# Design review: a nanobody against a DUF2283 domain-containing protein

The target was a DUF2283 domain-containing protein from Bacteria candidate phyla.

Target sequence: MKITYDKKVDAMYIKLNDKKPYHITKKVTDNVLVDYSKDGKVVGLEVLDASRNVVLPTKKEKISVESL

Starting nanobody, numbered sequentially along the chain: QVQLQESGGGLVQPGGSLRLSCIASGRTPSIPTIGWFRQVPGKERTFVSGIRWGMGVDYYVNSVKGRFTISRDRAKNTVYLQMNSLKPEDTAVYYCAARLDYGSFGYWGQGTQVTVSS

A model of the two together, with the target as the first chain:
Amino acid sequence: MKITYDKKVDAMYIKLNDKKPYHITKKVTDNVLVDYSKDGKVVGLEVLDASRNVVLPTKKEKISVESL
Amino acid sequence: QVQLQESGGGLVQPGGSLRLSCIASGRTPSIPTIGWFRQVPGKERTFVSGIRWGMGVDYYVNSVKGRFTISRDRAKNTVYLQMNSLKPEDTAVYYCAARLDYGSFGYWGQGTQVTVSS
Repeated sequence: MKITYDKKVDAMYIKLNDKKPYHITKKVTDNVLVDYSKDGKVVGLEVLDASRNVVLPTKKEKISVESL
Repeated sequence: QVQLQESGGGLVQPGGSLRLSCIASGRTPSIPTIGWFRQVPGKERTFVSGIRWGMGVDYYVNSVKGRFTISRDRAKNTVYLQMNSLKPEDTAVYYCAARLDYGSFGYWGQGTQVTVSS
């Protein structure tokens, strides 16, 4: 999983599947786009106006995964 | 490689309109986003508007919402920026850019000058 922030656009992207090619984008809200592969898997999420909508991660932050 | 070529810039009075064009060429089987940026001398390039190539989903910075419209013509591999109600603060060099992966915009045109003045 890769998280990128493009400061020039103020957009955060979460790449959830780099094994499947992009096929289609759906705009879920004005600021949230979901990218799908042809077989319907989520390949990524884009958050627009990200500095106002999410807490942006720093380069030093680690992502933890917890089973609950 | 993607090649991008802008056109349509010029001199226009305040309140006027211009339409910029960006022709994409080269081997580009998937270009998820083409965007417009602008640069005022002495400042960094700033994002203006973008469009997802597949479904034509568009988005804009707040300062141009309602005045600028981005669109694409898939048959001509062309992205347009219709700029209405132009203001002197819209004066800039406008760049077309492409993002082939979901990283940074990595492919850029040479720019086209837009000047809004009396």

All structures and binding effects described here were computed, not measured.

## 1. P32Y

The first swap, P32Y, replaced a CDR1 proline that had no stable contact with the target. The variant outperformed the starting design by a wide margin in silico and became the current lead.

Tyr32 packed against target Tyr22 and hydrogen-bonded to target Asp35, while the binder's framework residue Asn62 gained a hydrogen bond to target Asp49. Tyrosine probably suited this site by offering both a ring for packing and a hydroxyl for the carboxylate.

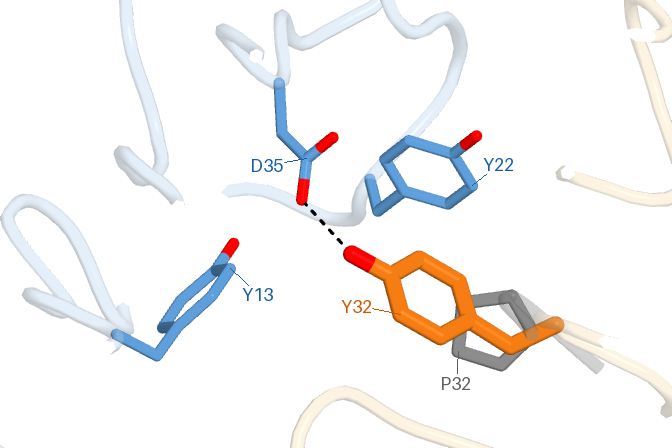
P32Y, with the old side chain in gray, the new one in orange, and target Tyr13, Tyr22 and Asp35 in blue. Each close-up shows one of several predicted models, with close polar atoms joined by dashes; some don't hold up in repeat predictions, and the text doesn't count them.

## 2. Y102M

In CDR3, Y102M changed a tyrosine that rested against target Tyr13 and Lys15. Predicted affinity was far lower than for the current lead, so Tyr102 stayed.

Methionine reached the same residues, leaving the drop unexplained by contacts alone. A flat, rigid ring may have fitted that surface better than a flexible chain.

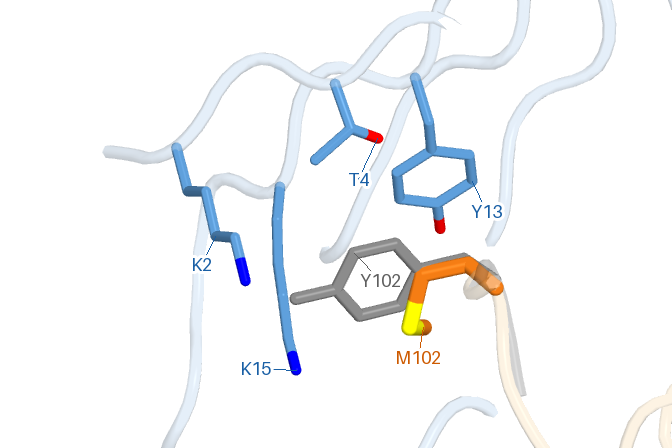
Y102M beside target Lys2, Thr4, Tyr13 and Lys15.

## 3. R99D

Arg99 in CDR3 formed a salt bridge with target Glu46, and R99D reversed its charge. This variant greatly underperformed the current lead in silico and was dropped.

The binder could no longer be placed reliably on the target. Loss of the salt bridge was a likely cause, perhaps compounded by repulsion between the new aspartate and target Glu46.

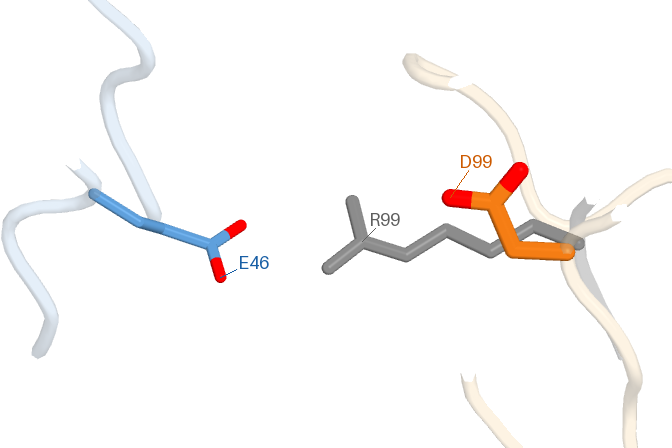
R99D superimposed on the earlier design's pose, near target Glu46.

## 4. D58T

D58T altered a CDR2 aspartate that held target Lys27 through a backbone hydrogen bond and a salt bridge. The swap left predicted affinity far lower, and the current lead stood.

Thr58 made no lasting contact with the target, and the bond from binder Asn62 to target Asp49 also disappeared. Neutral threonine could not pair with the lysine's charge, which may have loosened this edge of the interface.

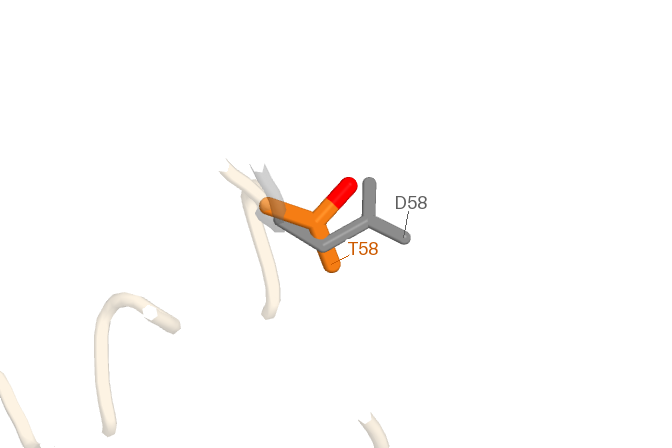
D58T with the old binder laid onto the new pose and no target residue near enough to draw.

## 5. R52K

Arg52 in CDR2 packed against and hydrogen-bonded to target Thr25, and formed salt bridges with target Asp35 and Glu46. With R52K, predicted affinity was much lower than for the current lead, and arginine was retained.

Lys52 kept the Thr25 packing and the Glu46 bridge but lost the Thr25 hydrogen bond and the Asp35 bridge. Binder Asn62 also let go of target Asp49. Although the charge was unchanged, lysine's compact amino group apparently could not span the partners reached by arginine's broad guanidinium.

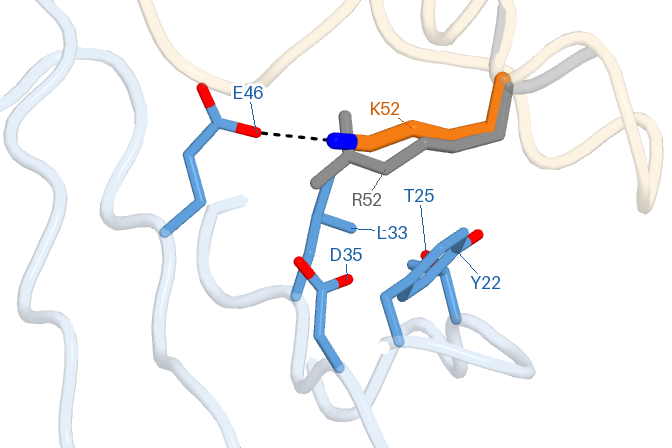
R52K among target Tyr22, Thr25, Leu33, Asp35 and Glu46.

## 6. G54K

G54K added a side chain at a CDR2 glycine that had no consistent target contact. The variant outperformed the current lead in silico and took its place, carrying P32Y along.

Lys54 lay against target His23 and hydrogen-bonded to both its side chain and its backbone. Binder Tyr32 also began to pack against target Asp35. Lysine's length and terminal donor group likely let the loop engage a residue that glycine could not reach.

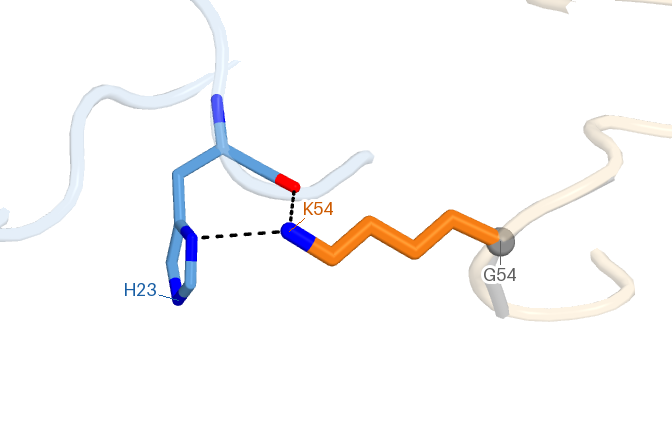
G54K next to target His23.

## 7. D58T

D58T was now made in the lead containing Lys54, where binder Asp58 still had its backbone hydrogen bond and salt bridge to target Lys27. Predicted affinity was lower, and the swap was not kept.

This time Thr58 preserved the backbone bond and lost only the salt bridge. That suggested the negative charge contributed in its own right.

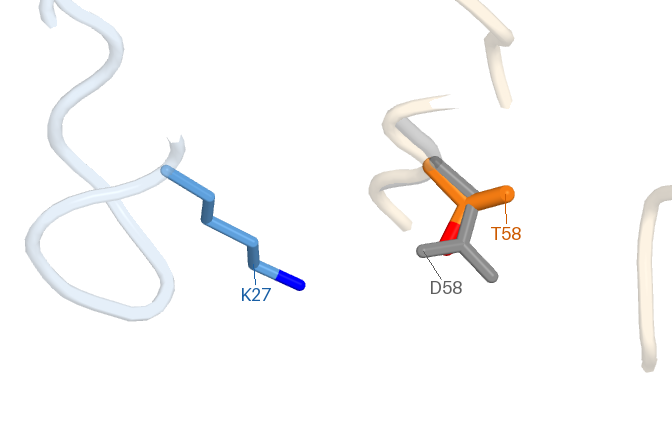
D58T next to target Lys27.

## 8. Y32R

Binder Tyr32 packed against target Tyr22 and Asp35 and hydrogen-bonded to the latter; Y32R put an arginine there. In silico, the variant underperformed the current lead severely and was set aside.

Arg32 still touched target Tyr22 but had no contact with Asp35, despite their opposite charges. The placement of the tyrosine hydroxyl seemed to matter more than charge complementarity.

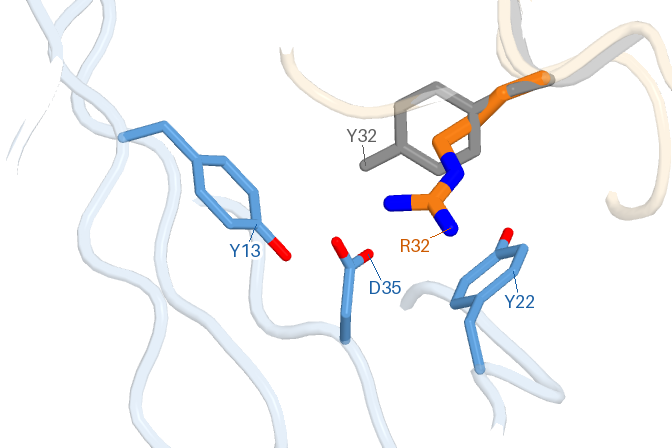
Y32R with target Tyr13, Tyr22 and Asp35.

## 9. D58P

D58P put proline in place of the CDR2 aspartate paired with target Lys27. The result was lower predicted affinity, so the current lead kept Asp58.

The backbone hydrogen bond survived, but the salt bridge was gone, and binder Tyr32 stopped packing against target Asp35. As with threonine, the missing charge was the simplest explanation, though proline's rigidity may have contributed.

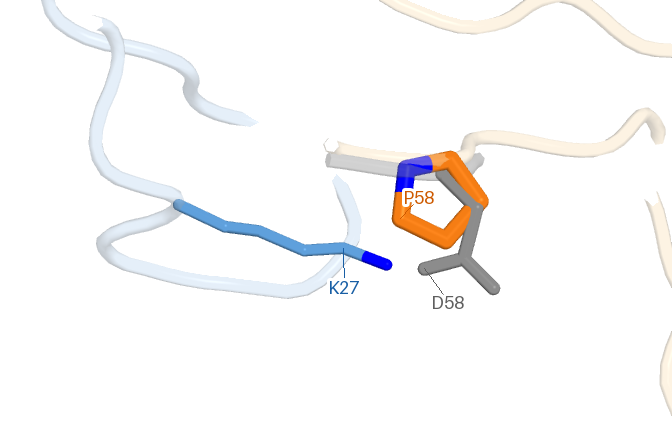
D58P beside target Lys27.

## 10. Y32I

Y32I exchanged the CDR1 tyrosine that contacted target Tyr22 and Asp35 for a branched hydrophobic residue. Predicted affinity came out far lower than for the current lead, and the variant was discarded.

Ile32 retained only the Tyr22 packing. Elsewhere, binder Arg52, Lys54 and Met55 gained packing against target Leu33, Tyr22 and Thr25, respectively. Binder Lys54 lost its hydrogen bond to the side chain of target His23, and binder Tyr102 lost contact with target Lys15. The added packing apparently could not offset these losses, particularly the bond to target Asp35, for which isoleucine had no side-chain donor.

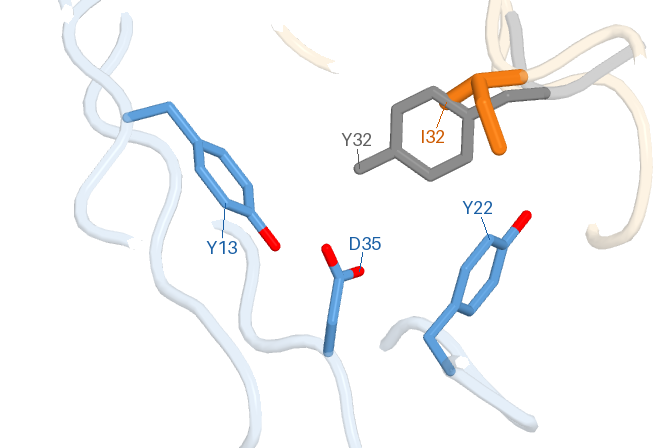
Y32I near target Tyr13, Tyr22 and Asp35.

## 11. R99H

R99H substituted histidine for the CDR3 arginine that bridged to target Glu46. It underperformed in silico, leaving the current lead unchanged.

His99 had no persistent partner on the target. Being shorter than arginine and mostly uncharged at neutral pH, histidine probably lacked both the reach and the charge for the salt bridge.

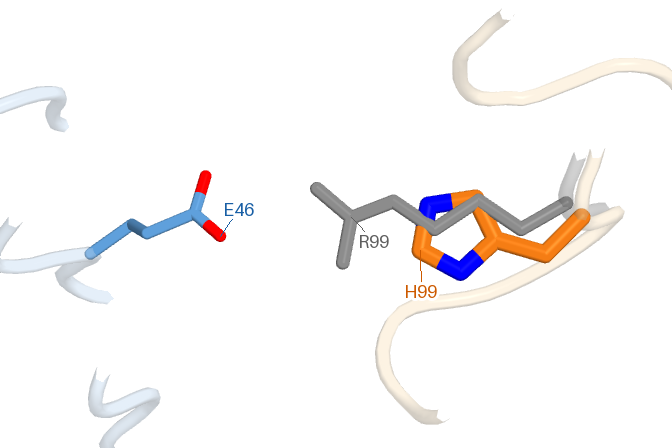
R99H near target Glu46.

## 12. M55A

Met55 in CDR2 leaned on target Ile24, and M55A trimmed its side chain to a methyl group. Predicted affinity was higher, and this variant became the current lead, with P32Y and G54K retained.

Ala55 kept the Ile24 contact and also packed against target Thr25. The smaller residue may have let the loop settle closer to that target strand, with no long, flexible side chain to immobilize.

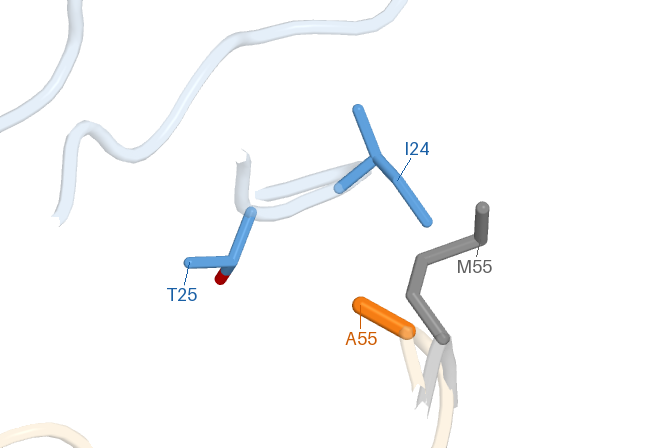
M55A against target Ile24 and Thr25.

## 13. R52H

R52H replaced the CDR2 arginine that linked target Thr25, Asp35 and Glu46. The variant underperformed the current lead in silico by a large margin and went no further.

His52 hydrogen-bonded to target Thr25 and Glu46 and packed against Thr25 and Leu33, but formed no salt bridge. Binder Val57 gained contact with target Leu33, whereas binder Ala55 parted from target Ile24 and binder Asp58 lost its hold on target Lys27. Hydrogen bonding seemed a poor substitute for charge pairing here, and the disturbance appeared to spread along CDR2.

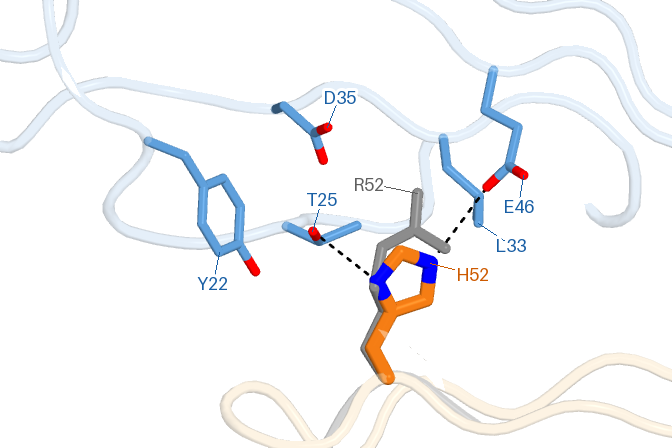
R52H surrounded by target Tyr22, Thr25, Leu33, Asp35 and Glu46.

## 14. Y32K

Y32K placed lysine where the binder's tyrosine met target Tyr22 and Asp35. Much lower predicted affinity followed, and the current lead was kept.

Lys32 packed only against target Tyr22, and binder Asn62 lost its hydrogen bond to target Asp49. Like arginine, lysine failed to engage target Asp35, possibly because binder Arg52 already paired with that carboxylate and made another positive charge unwelcome.

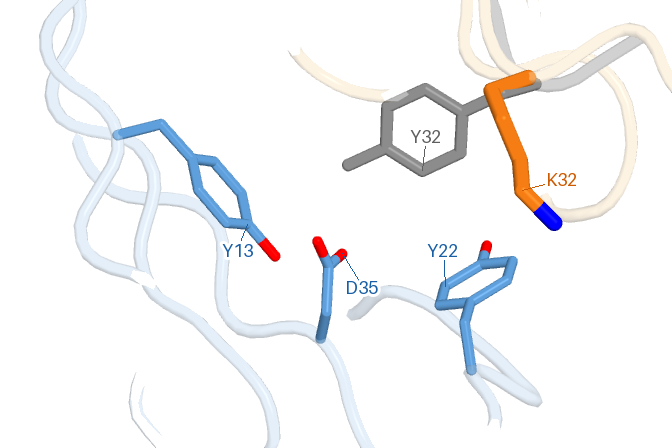
Y32K alongside target Tyr13, Tyr22 and Asp35.

## 15. R99Y

R99Y introduced an aromatic ring in place of the CDR3 arginine paired with target Glu46. Relative to the current lead, predicted affinity was far lower, so Arg99 remained.

The modelled binding arrangement was too uncertain for contacts to be assigned. Aspartate, histidine and tyrosine all lacked a long, positively charged side chain, which pointed to the salt bridge as the feature that mattered.

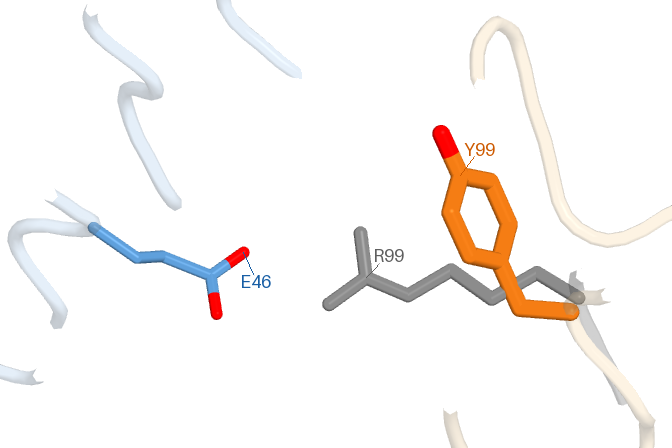
R99Y overlaid on the earlier design's pose, with target Glu46.

## 16. Y32W

Y32W enlarged the CDR1 aromatic residue that packed against target Tyr22 and Asp35 and hydrogen-bonded to Asp35. This variant underperformed the current lead in silico and was not adopted.

Trp32 packed against target Tyr13 and Tyr22 but lost Asp35. Binder Tyr102 picked up target Thr4, while the bond between binder Asn62 and target Asp49 broke. The larger ring may have partly compensated through packing, yet it shared the shortcoming of every replacement for Tyr32: no hydrogen bond to target Asp35.

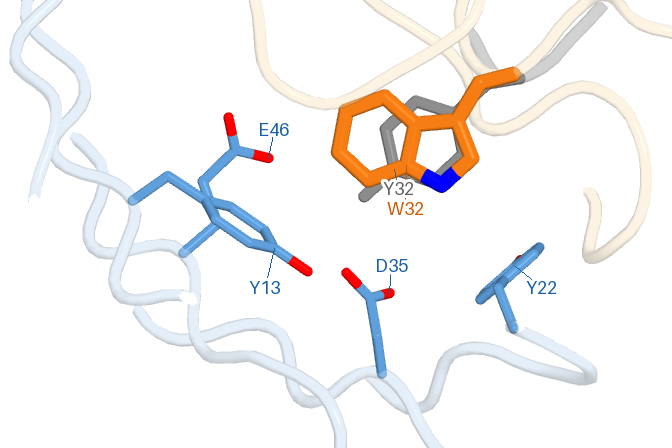
Y32W among target Tyr13, Tyr22, Asp35 and Glu46.

## 17. R52K

R52K was repeated in the lead carrying Lys54 and Ala55, where Arg52 still engaged target Thr25, Asp35 and Glu46. Predicted affinity was lower, and the swap was rejected.

Lys52 again kept the Thr25 packing and Glu46 bridge while losing the Thr25 hydrogen bond and Asp35 bridge. The penalty was milder than before, perhaps because binder Asn62 did not lose its hydrogen bond this time.

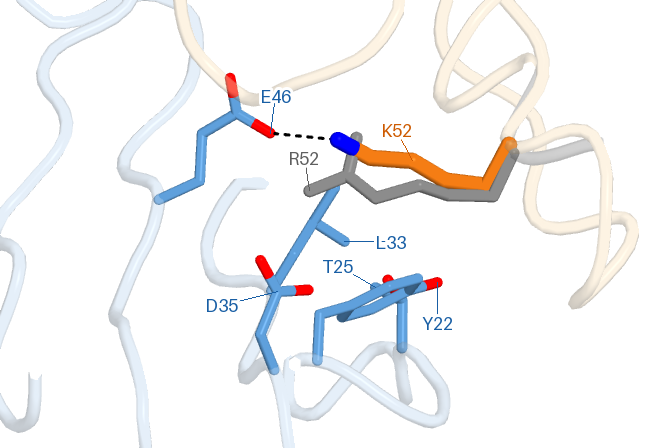
R52K with target Tyr22, Thr25, Leu33, Asp35 and Glu46.

## The final design

The best design overall was variant 12, combining P32Y, G54K and M55A. It far outperformed the starting nanobody in silico, and its interface was predicted with confidence.

Final sequence: QVQLQESGGGLVQPGGSLRLSCIASGRTPSIYTIGWFRQVPGKERTFVSGIRWKAGVDYYVNSVKGRFTISRDRAKNTVYLQMNSLKPEDTAVYYCAARLDYGSFGYWGQGTQVTVSS

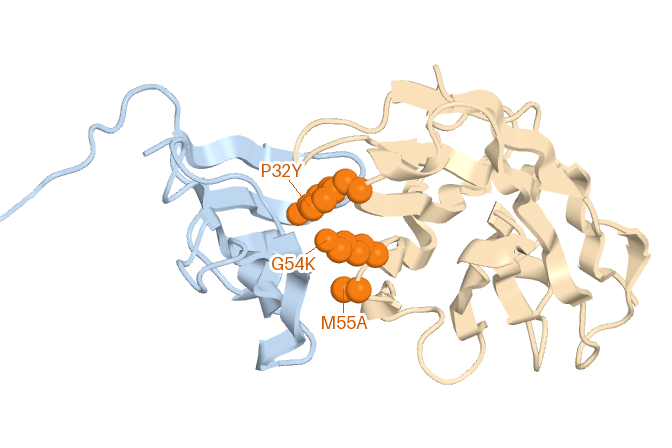
The final complex, with the target in pale blue, the binder in pale orange and the side chains that differ from the start as orange spheres.

## What this target wants from a binder

The predictions favored a precise polar network around target Asp35 and Glu46. On the binder, that meant arginine at 52 to span those acids, arginine at 99 to pair with Glu46, and tyrosine at 32 to bond to Asp35 while packing against target Tyr22.

Along CDR2, they favored lysine at 54 to reach target His23, a small alanine at 55 against target Ile24 and Thr25, and a negative charge at 58 for target Lys27. In CDR3, tyrosine was preferred to methionine at 102, over target Tyr13 and Lys15. Binder Phe37, Phe47 and Phe105 gathered around target Val9, and binder Val57, Tyr59 and Asn62 also made contact, but none of these was varied.

The predictions argued against removing the charges at binder positions 52, 58 and 99, treating lysine as equivalent to Arg52, or trading Tyr32 for a positive charge or for hydrophobic packing alone.